# Fitting a minibinder to TrbM

How does a small protein hold on to a surface that is both oily and acidic? That is the problem at this site on TrbM, a bacterial conjugal transfer protein, where leucine and valine lie close to carboxylates and a serine-bearing loop. Nonpolar groups gain from burial, while polar groups need partners to repay the water they lose.

The target sequence is: MKNTVITAVLLCAFAAGTAHAEEKADPNDPCVMVLCLAGKLDGSSPVECDPMYKSFMSIRKKNKHGFLPNHTADARKKKLNECPAADAGTVNKIISSFGRLKSF

The starting binder, 67 residues long, is: MKKEELNELIKLILEAFDQLKKSEGGYEEEFKKIKKKLEEKTKSKWAIKMFEKFYKFFIKKKKKKNN

Here is the predicted structure of the unmutated complex.
């Protein structure tokens, strides 16, 4: 089997990727989420924020009757307020625009 | 990156964009000043890259409105 030689080449590529991965942001981090969503309000939506948009939208509340927009907005607001740097005005604008959505 | 460091950087970036949106010109000069301030606060290339990405969108939007 020649997998050992291919694995050695891939390990070198992983070392380069390891240096690259040092700078990745956690999509569930509330501060990064606020930054990305604040940018989206202003029409700035870099692809690096796509995981953060998905993470924000994955916060949902529902019951036996279906999706609960107001409970969802409250849960999303609570998540964003976990960031100490998030100004209340900015969080309120984000939630007013996006807090009750099922999807973008 | 440490959580406290990230919190400070996000605050600086958000405040920087509020200042840029209120300014009437000199965007490139203000961008360079803010970028230098971020570089003094952190070694995180991600935070600086994100600020640059948001600035590119901001400038594209300003140029389209001024046409």
């Amino acid at each position: 089997m020649k997998n050992t030689v291919i694995t050695a080449v891939l390990l070198c590529a992983f070392a380069a990727g390891t240096a690259h991965a040092e700078e990745k942001a956690d999509p569930n981090d509330p501060c990064v989420m606020v930054l990305c969503l604040a940018g989206k309000l202003d029409g700035s939506s870099p692809v690096e924020c796509d995981p953060m948009y998905k993470s924000f939208m994955s916060i949902r509340k529902k019951n036996k009757h279906g999706f609960l927009p107001n409970h969802t907005a409250d849960a999303r607001k609570k998540k964003l307020n976990e960031c100490p740097a998030a100004d209340a005005g900015t969080v309120n604008k984000i939630i007013s625009s996006f807090g009750r959505l099922k999807s973008f | 990156m440490k959580k406290e460091e990230l919190n400070e950087l996000i605050k600086l970036i958000l405040e920087a964009f509020d200042q840029l949106k209120k300014s009437e010109g000199g965007y490139e000069e203000e961008f360079k000043k803010i970028k230098k301030k971020l570089e003094e606060k952190t070694k995180s290339k991600w935070a600086i890259k994100m600020f640059e990405k948001f600035y590119k969108f901001f400038i594209k939007k300003k140029k389209k409105k001024n046409n």

Every structure and binding effect here is computed, and none is measured. Each variant is built on the best design so far, called the reference, and compared with it. Replacements are always in the binder, and the residues they contact are always the target's.

## 1. Positions 6, 40 and 57

We begin with p.Leu6Lys/p.Glu40Lys/p.Phe57His. Leu6, in the binder's first helix, touches Val32. Glu40, in the second, has no steady partner, and Phe57, in the third, lies along the target's Ser44, Ser45 and Pro46.

The variant is predicted to weaken binding, and its placement is uncertain. Losing nonpolar surface at two contacts may be responsible.

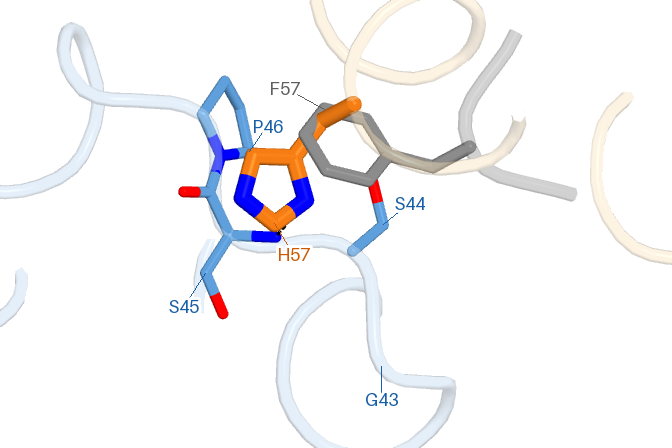
Here p.Phe57His appears beside target residues Gly43 to Pro46, with the old side chain gray, the new one orange and the target blue. Each close-up shows one of several predicted models, with close polar atoms joined by dashes; the discussion ignores those that don't recur across predictions.

## 2. Positions 11 and 57

In p.Lys11Arg/p.Phe57His, the same loop-facing phenylalanine changes along with Lys11, which touches Ala85.

The predicted effect is strongly negative, with no reliable binding geometry. Arginine preserves the charge, so suspicion falls on the more polar ring at 57, though neither replacement is tested alone.

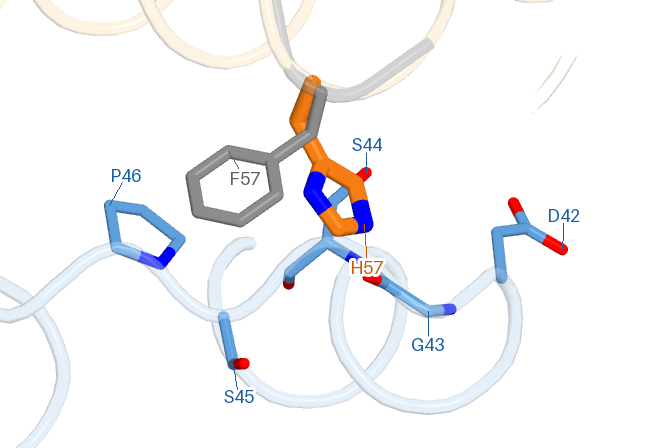
On the earlier design's pose, p.Phe57His is shown near target residues Asp42 to Pro46.

## 3. Positions 6, 46 and 54

Next is p.Leu6Arg/p.Trp46Phe/p.Phe54His. Leu6 and Trp46 both touch Val32, and Trp46 also reaches Ala25. Phe54 sits among Leu35, Gly39, Ser44 and Pro46.

In silico, performance is essentially unchanged, and the reference stays. Arg6 forms a salt bridge with Asp29, and Phe46 extends its contacts to Cys36, Glu48 and Met52. His54 hydrogen-bonds to Ser44 and the Leu35 backbone. These gains may be offset as Phe57 loses Ser45 and Pro46.

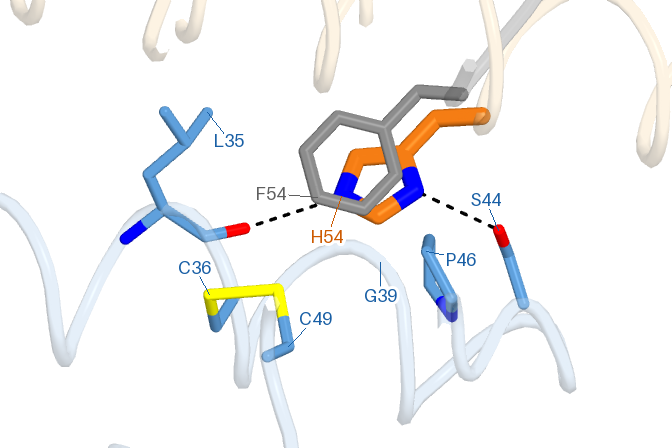
This view places p.Phe54His among the target's Leu35, Gly39, Ser44 and Pro46.

## 4. Positions 11 and 21

With p.Lys11Gln/p.Lys21His, two first-helix lysines change: one touches Ala85, and the other forms a salt bridge with Asp42.

This is predicted to destabilize the complex, and no arrangement is convincing. Histidine, shorter and mostly neutral, is probably a poor substitute opposite the aspartate.

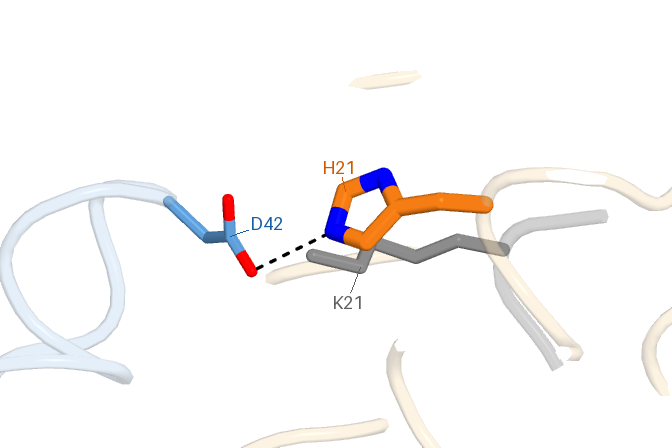
The replacement p.Lys21His is drawn with the target's Asp42.

## 5. Positions 14 and 54

The pair p.Leu14Met/p.Phe54Ala alters two side chains that meet at the target's Leu35.

The variant underperforms badly in silico and cannot be placed with confidence. Alanine removes the entire ring, plausibly leaving a gap between the target's helix and loop.

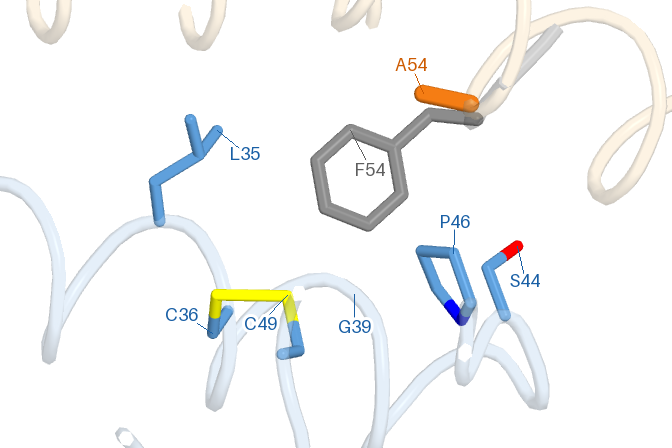
Overlaid on the earlier pose, p.Phe54Ala faces the target's Leu35, Gly39, Ser44 and Pro46.

## 6. Positions 6 and 54

Now p.Leu6His/p.Phe54Leu changes the leucine against Val32 and the ring between Leu35 and Pro46.

Binding is predicted to weaken, and the docking is doubtful. Leucine is nonpolar but branched, so a flat shape may matter at 54, although His6 could share the blame.

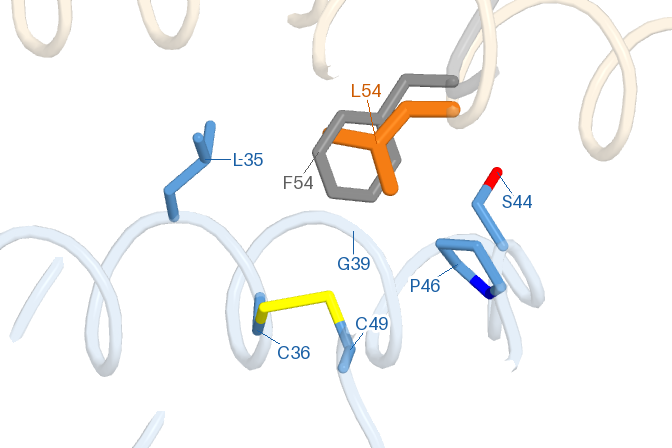
We see p.Phe54Leu beside the target's Leu35, Gly39, Ser44 and Pro46.

## 7. Positions 11 and 13

In p.Lys11Trp/p.Ile13Val, the outgoing residues touch Ala85 and Leu35, respectively.

The predicted effect is negative, with no dependable model of the interface. Valine may fall short of Leu35, or tryptophan may crowd the loop.

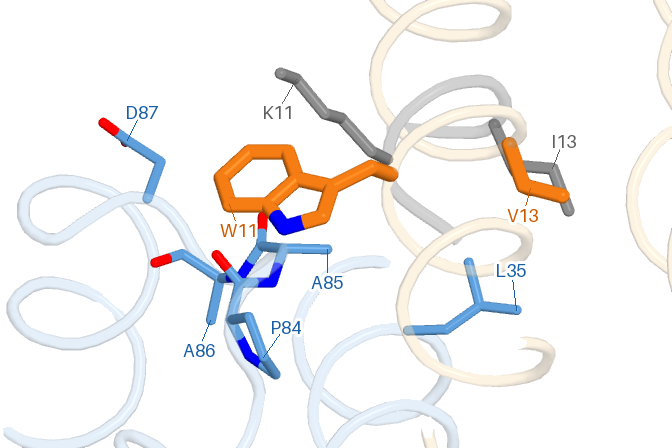
Set on the earlier pose, p.Lys11Trp/p.Ile13Val is shown with the target's Leu35 and Pro84 to Asp87.

## 8. Positions 50 and 53

Consider p.Met50Arg/p.Lys53Met. Met50 rests against Glu48, while Lys53 forms a salt bridge with that glutamate and touches Pro46.

The variant underperforms in silico, its orientation unresolved. Moving the positive charge to 50 may put it too near the oily Leu35.

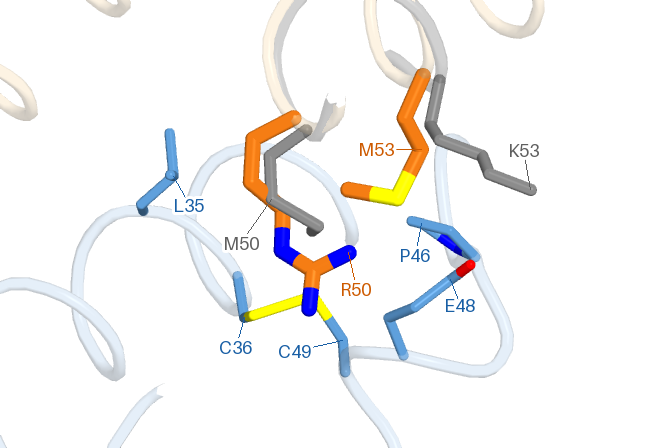
On the earlier pose, p.Met50Arg/p.Lys53Met appears with the target's Leu35, Pro46 and Glu48.

## 9. Positions 11 and 53

With p.Lys11Gln/p.Lys53Asn, amides replace the lysines beside Ala85 and Glu48.

The pair is predicted to destabilize the complex, and the new contacts are uncertain. Shedding positive charge near an acidic surface may contribute.

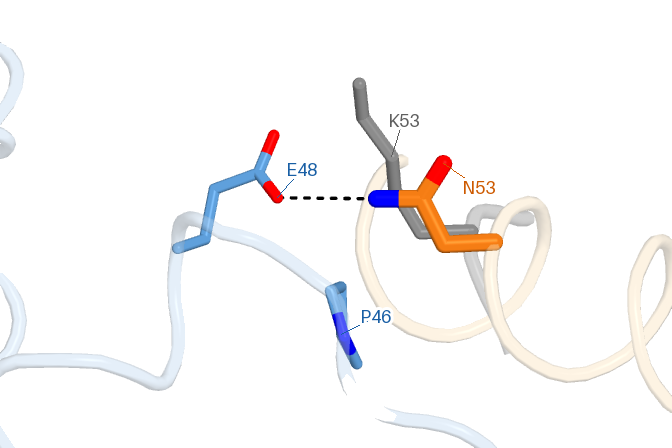
Here p.Lys53Asn is drawn near the target's Pro46 and Glu48.

## 10. Positions 6 and 21

The variant p.Leu6Met/p.Lys21Gln changes the Val32 contact and the salt-bridge partner of Asp42.

It is predicted to weaken binding greatly, leaving no trustworthy placement. Methionine is a mild substitute for leucine, so the missing charge at 21 seems the likelier cause.

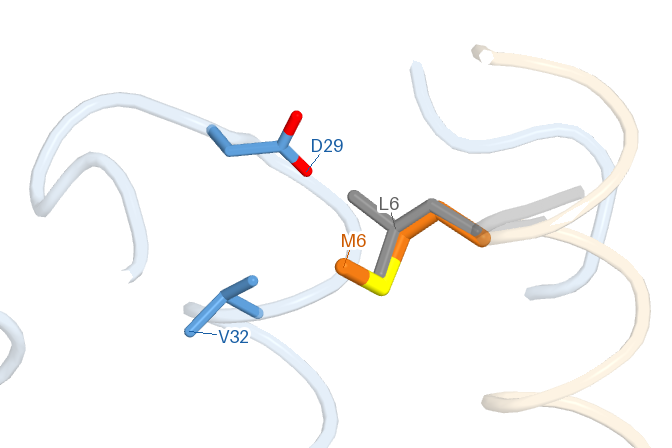
Superposed on the earlier pose, p.Leu6Met sits near the target's Asp29 and Val32.

## 11. Positions 21, 45 and 57

Next comes p.Lys21Glu/p.Lys45Met/p.Phe57Tyr. Lys21 pairs with Asp42, Lys45 grazes Glu23, and Phe57 lines the loop from Ser44 to Pro46.

The predicted effect is severely negative, and the geometry is unreliable. Glu21 would probably repel Asp42, which fits the earlier losses whenever Lys21 is replaced.

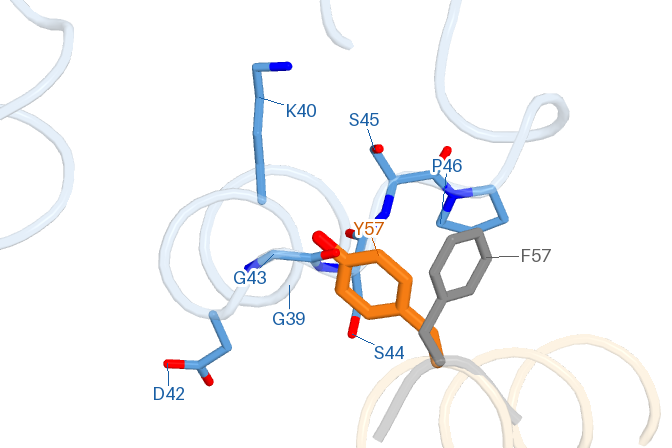
Laid on the earlier pose, p.Phe57Tyr is shown with the target's Gly39, Lys40 and Asp42 to Pro46.

## 12. Positions 50 and 54

In p.Met50Ile/p.Phe54His, we change the methionine against Glu48 and the ring bordered by Leu35, Gly39, Ser44 and Pro46.

The variant outperforms in silico and becomes the reference. Ile50 touches Leu35 and Cys49 as well as Glu48. His54 again hydrogen-bonds to Ser44 and the Leu35 backbone, while the binder's Trp46 gains Cys36 and Met52. Better nonpolar packing beside a ring with satisfied polar atoms could explain the gain, though we cannot divide the credit.

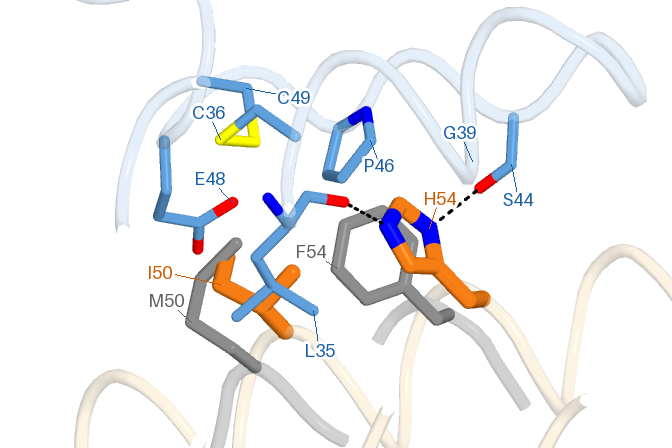
This close-up shows p.Met50Ile/p.Phe54His with the target's Leu35, Ser44, Glu48 and Cys49.

## 13. Positions 54 and 57

Now p.His54Lys/p.Phe57His replaces that hydrogen-bonding histidine and a phenylalanine that currently touches Gly43 and Ser44.

The complex is predicted to be greatly destabilized, with no clear binding mode. Lysine likely suits this enclosed spot poorly, since it brings a charge and lacks a ring.

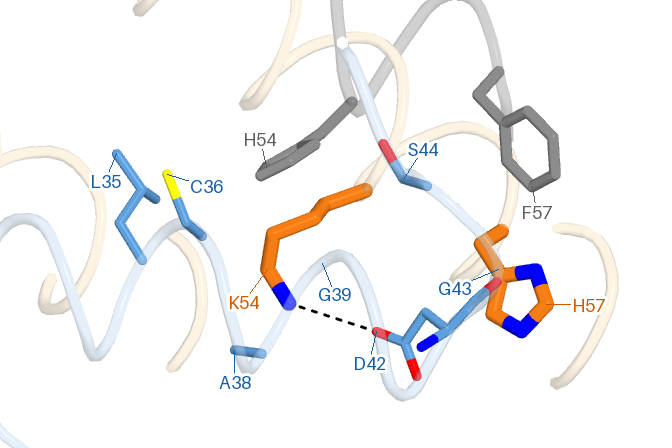
The pair p.His54Lys/p.Phe57His is drawn with the target's Leu35, Gly39 and Asp42 to Ser44.

## 14. Positions 6 and 11

With p.Leu6Phe/p.Lys11Tyr, aromatics replace a leucine that now only brushes Asp29 and Val32, and the lysine against Ala85.

The predicted effect is neutral, so neither is kept. Phe6 meets Cys31 and Val32, and Tyr11 retains Ala85. Extra bulk appears tolerated but unrewarded.

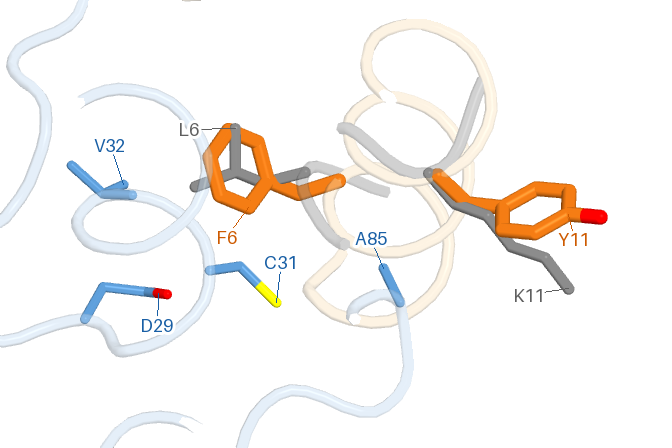
We see p.Leu6Phe/p.Lys11Tyr beside the target's Asp29, Cys31, Val32 and Ala85.

## 15. Positions 53 and 54

The variant p.Lys53Asp/p.His54Phe changes the salt-bridge partner of Glu48 and the histidine bonded to Leu35 and Ser44.

It roughly matches the reference in silico and is not adopted. Asp53 hydrogen-bonds to Ser44 and the Ser45 backbone. Phe54 touches Asp42 and makes a backbone hydrogen bond with Ser44. These new contacts may compensate, so neither the Lys53 salt bridge nor His54 looks indispensable.

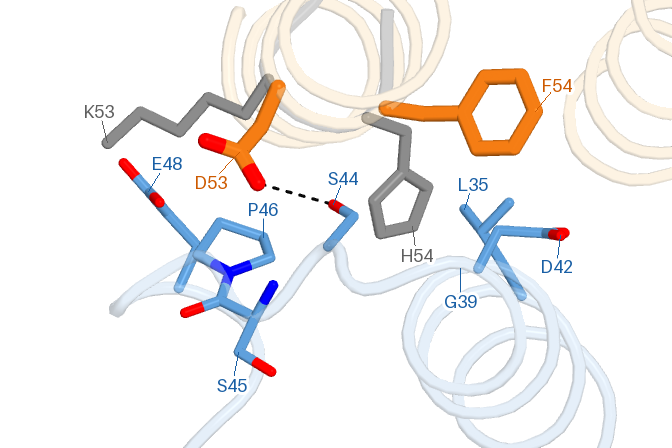
Here p.Lys53Asp/p.His54Phe appears with the target's Asp42, Ser44, Ser45 and Glu48.

## 16. Positions 7 and 49

In p.Asn7Asp/p.Lys49Arg, the outgoing asparagine touches Pro84 and the lysine lies against Glu48.

The pair is predicted to strengthen binding greatly, and both carry forward. Asp7 touches Cys31 but sits near the like-charged Asp29, while Arg49 only skims Glu48. These contacts do not explain the gain.

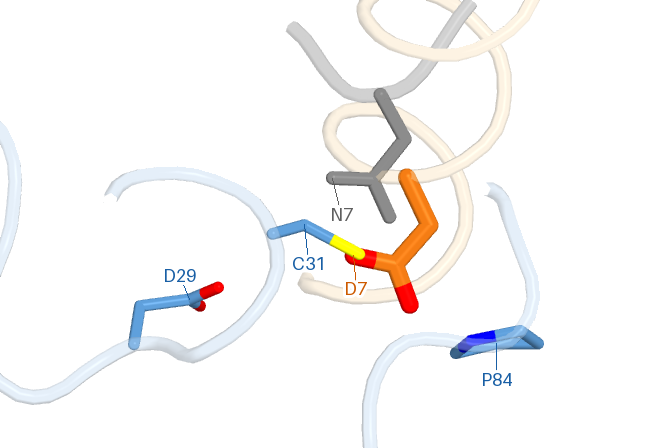
The replacement p.Asn7Asp is shown with the target's Asp29, Cys31 and Pro84.

## 17. Positions 17, 51 and 57

Consider p.Phe17Met/p.Phe51His/p.Phe57His. Phe17 grazes Asp42, Phe51 has no steady target contact, and Phe57 touches Gly43 and Ser44.

The predicted effect is positive, giving a new reference. His57 keeps those contacts and adds a hydrogen bond to the Asp42 backbone. Met17 and His51 have no lasting partners, but the binder's Ile13, Leu14 and Arg49 gain contact with Leu35, Val34 and Glu48, respectively. The new bond may help, yet His57 also appears in variants 1, 2 and 13, so any benefit probably depends on its surroundings.

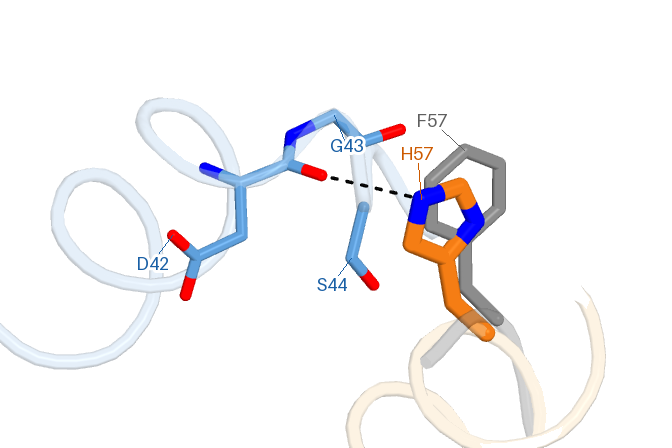
This view shows p.Phe57His against the target's Asp42, Gly43 and Ser44.

## 18. Positions 6, 16 and 34

In p.Leu6Arg/p.Ala16Gly/p.Ile34Thr, Leu6 lightly touches Asp29 and Val32, while the binder's Ala16 and Ile34 make no steady target contact.

The variant is predicted to weaken binding sharply and is set aside. Arg6 forms a salt bridge with Asp29 and touches Val32, but Leu14 loses the target's Val34. The same bridge appears without a net penalty in variant 3, so glycine and threonine may be loosening the binder's own helices.

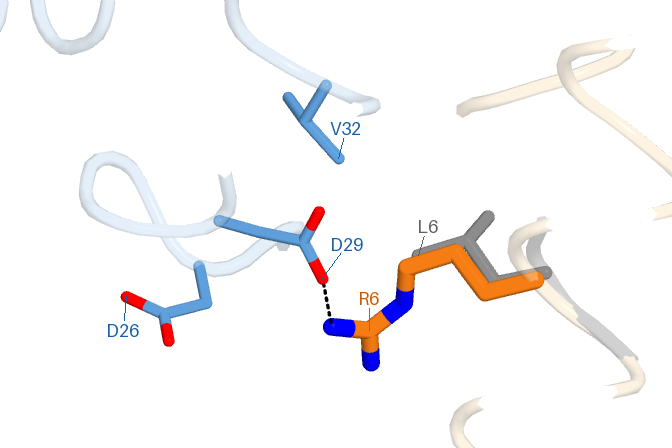
The replacement p.Leu6Arg is drawn with the target's Asp26, Asp29 and Val32.

## What the target asks for

The best design is variant 17, which also carries the replacements from variants 12 and 16. It far outperforms the start in silico, with a confidently modelled interface.

Its sequence is: MKKEELDELIKLILEAMDQLKKSEGGYEEEFKKIKKKLEEKTKSKWAIRIHEKHYKHFIKKKKKKNN

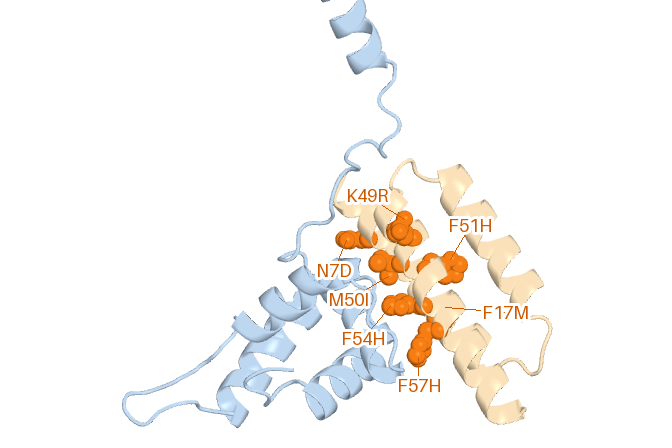
The final complex shows the target in pale blue, the binder in pale orange and the side chains that differ from the start as orange spheres.

The predictions favor a nonpolar cover for the target's Leu35 and nearby valines, supplied by the binder's Ile10, Ile13, Leu14, Trp46 and Ile50. They favor flat rings at 54 and 57. In the final design both are histidines, hydrogen-bonded to Ser44 and to the backbones of Leu35 and Asp42.

Around that core, they favor Lys21 opposite the target's Asp42, where Lys61 also bonds to the backbone. Arg49 and Lys53 form salt bridges with Glu48, although 53 seems negotiable. Asp7 arrives with Arg49 in the largest predicted gain, for reasons that remain unclear.

The predictions argue against removing the charge at 21, putting alanine, leucine or lysine at 54, and placing residues that form helices poorly in the binder's supporting structure. Because every variant combines replacements, these preferences remain inferences.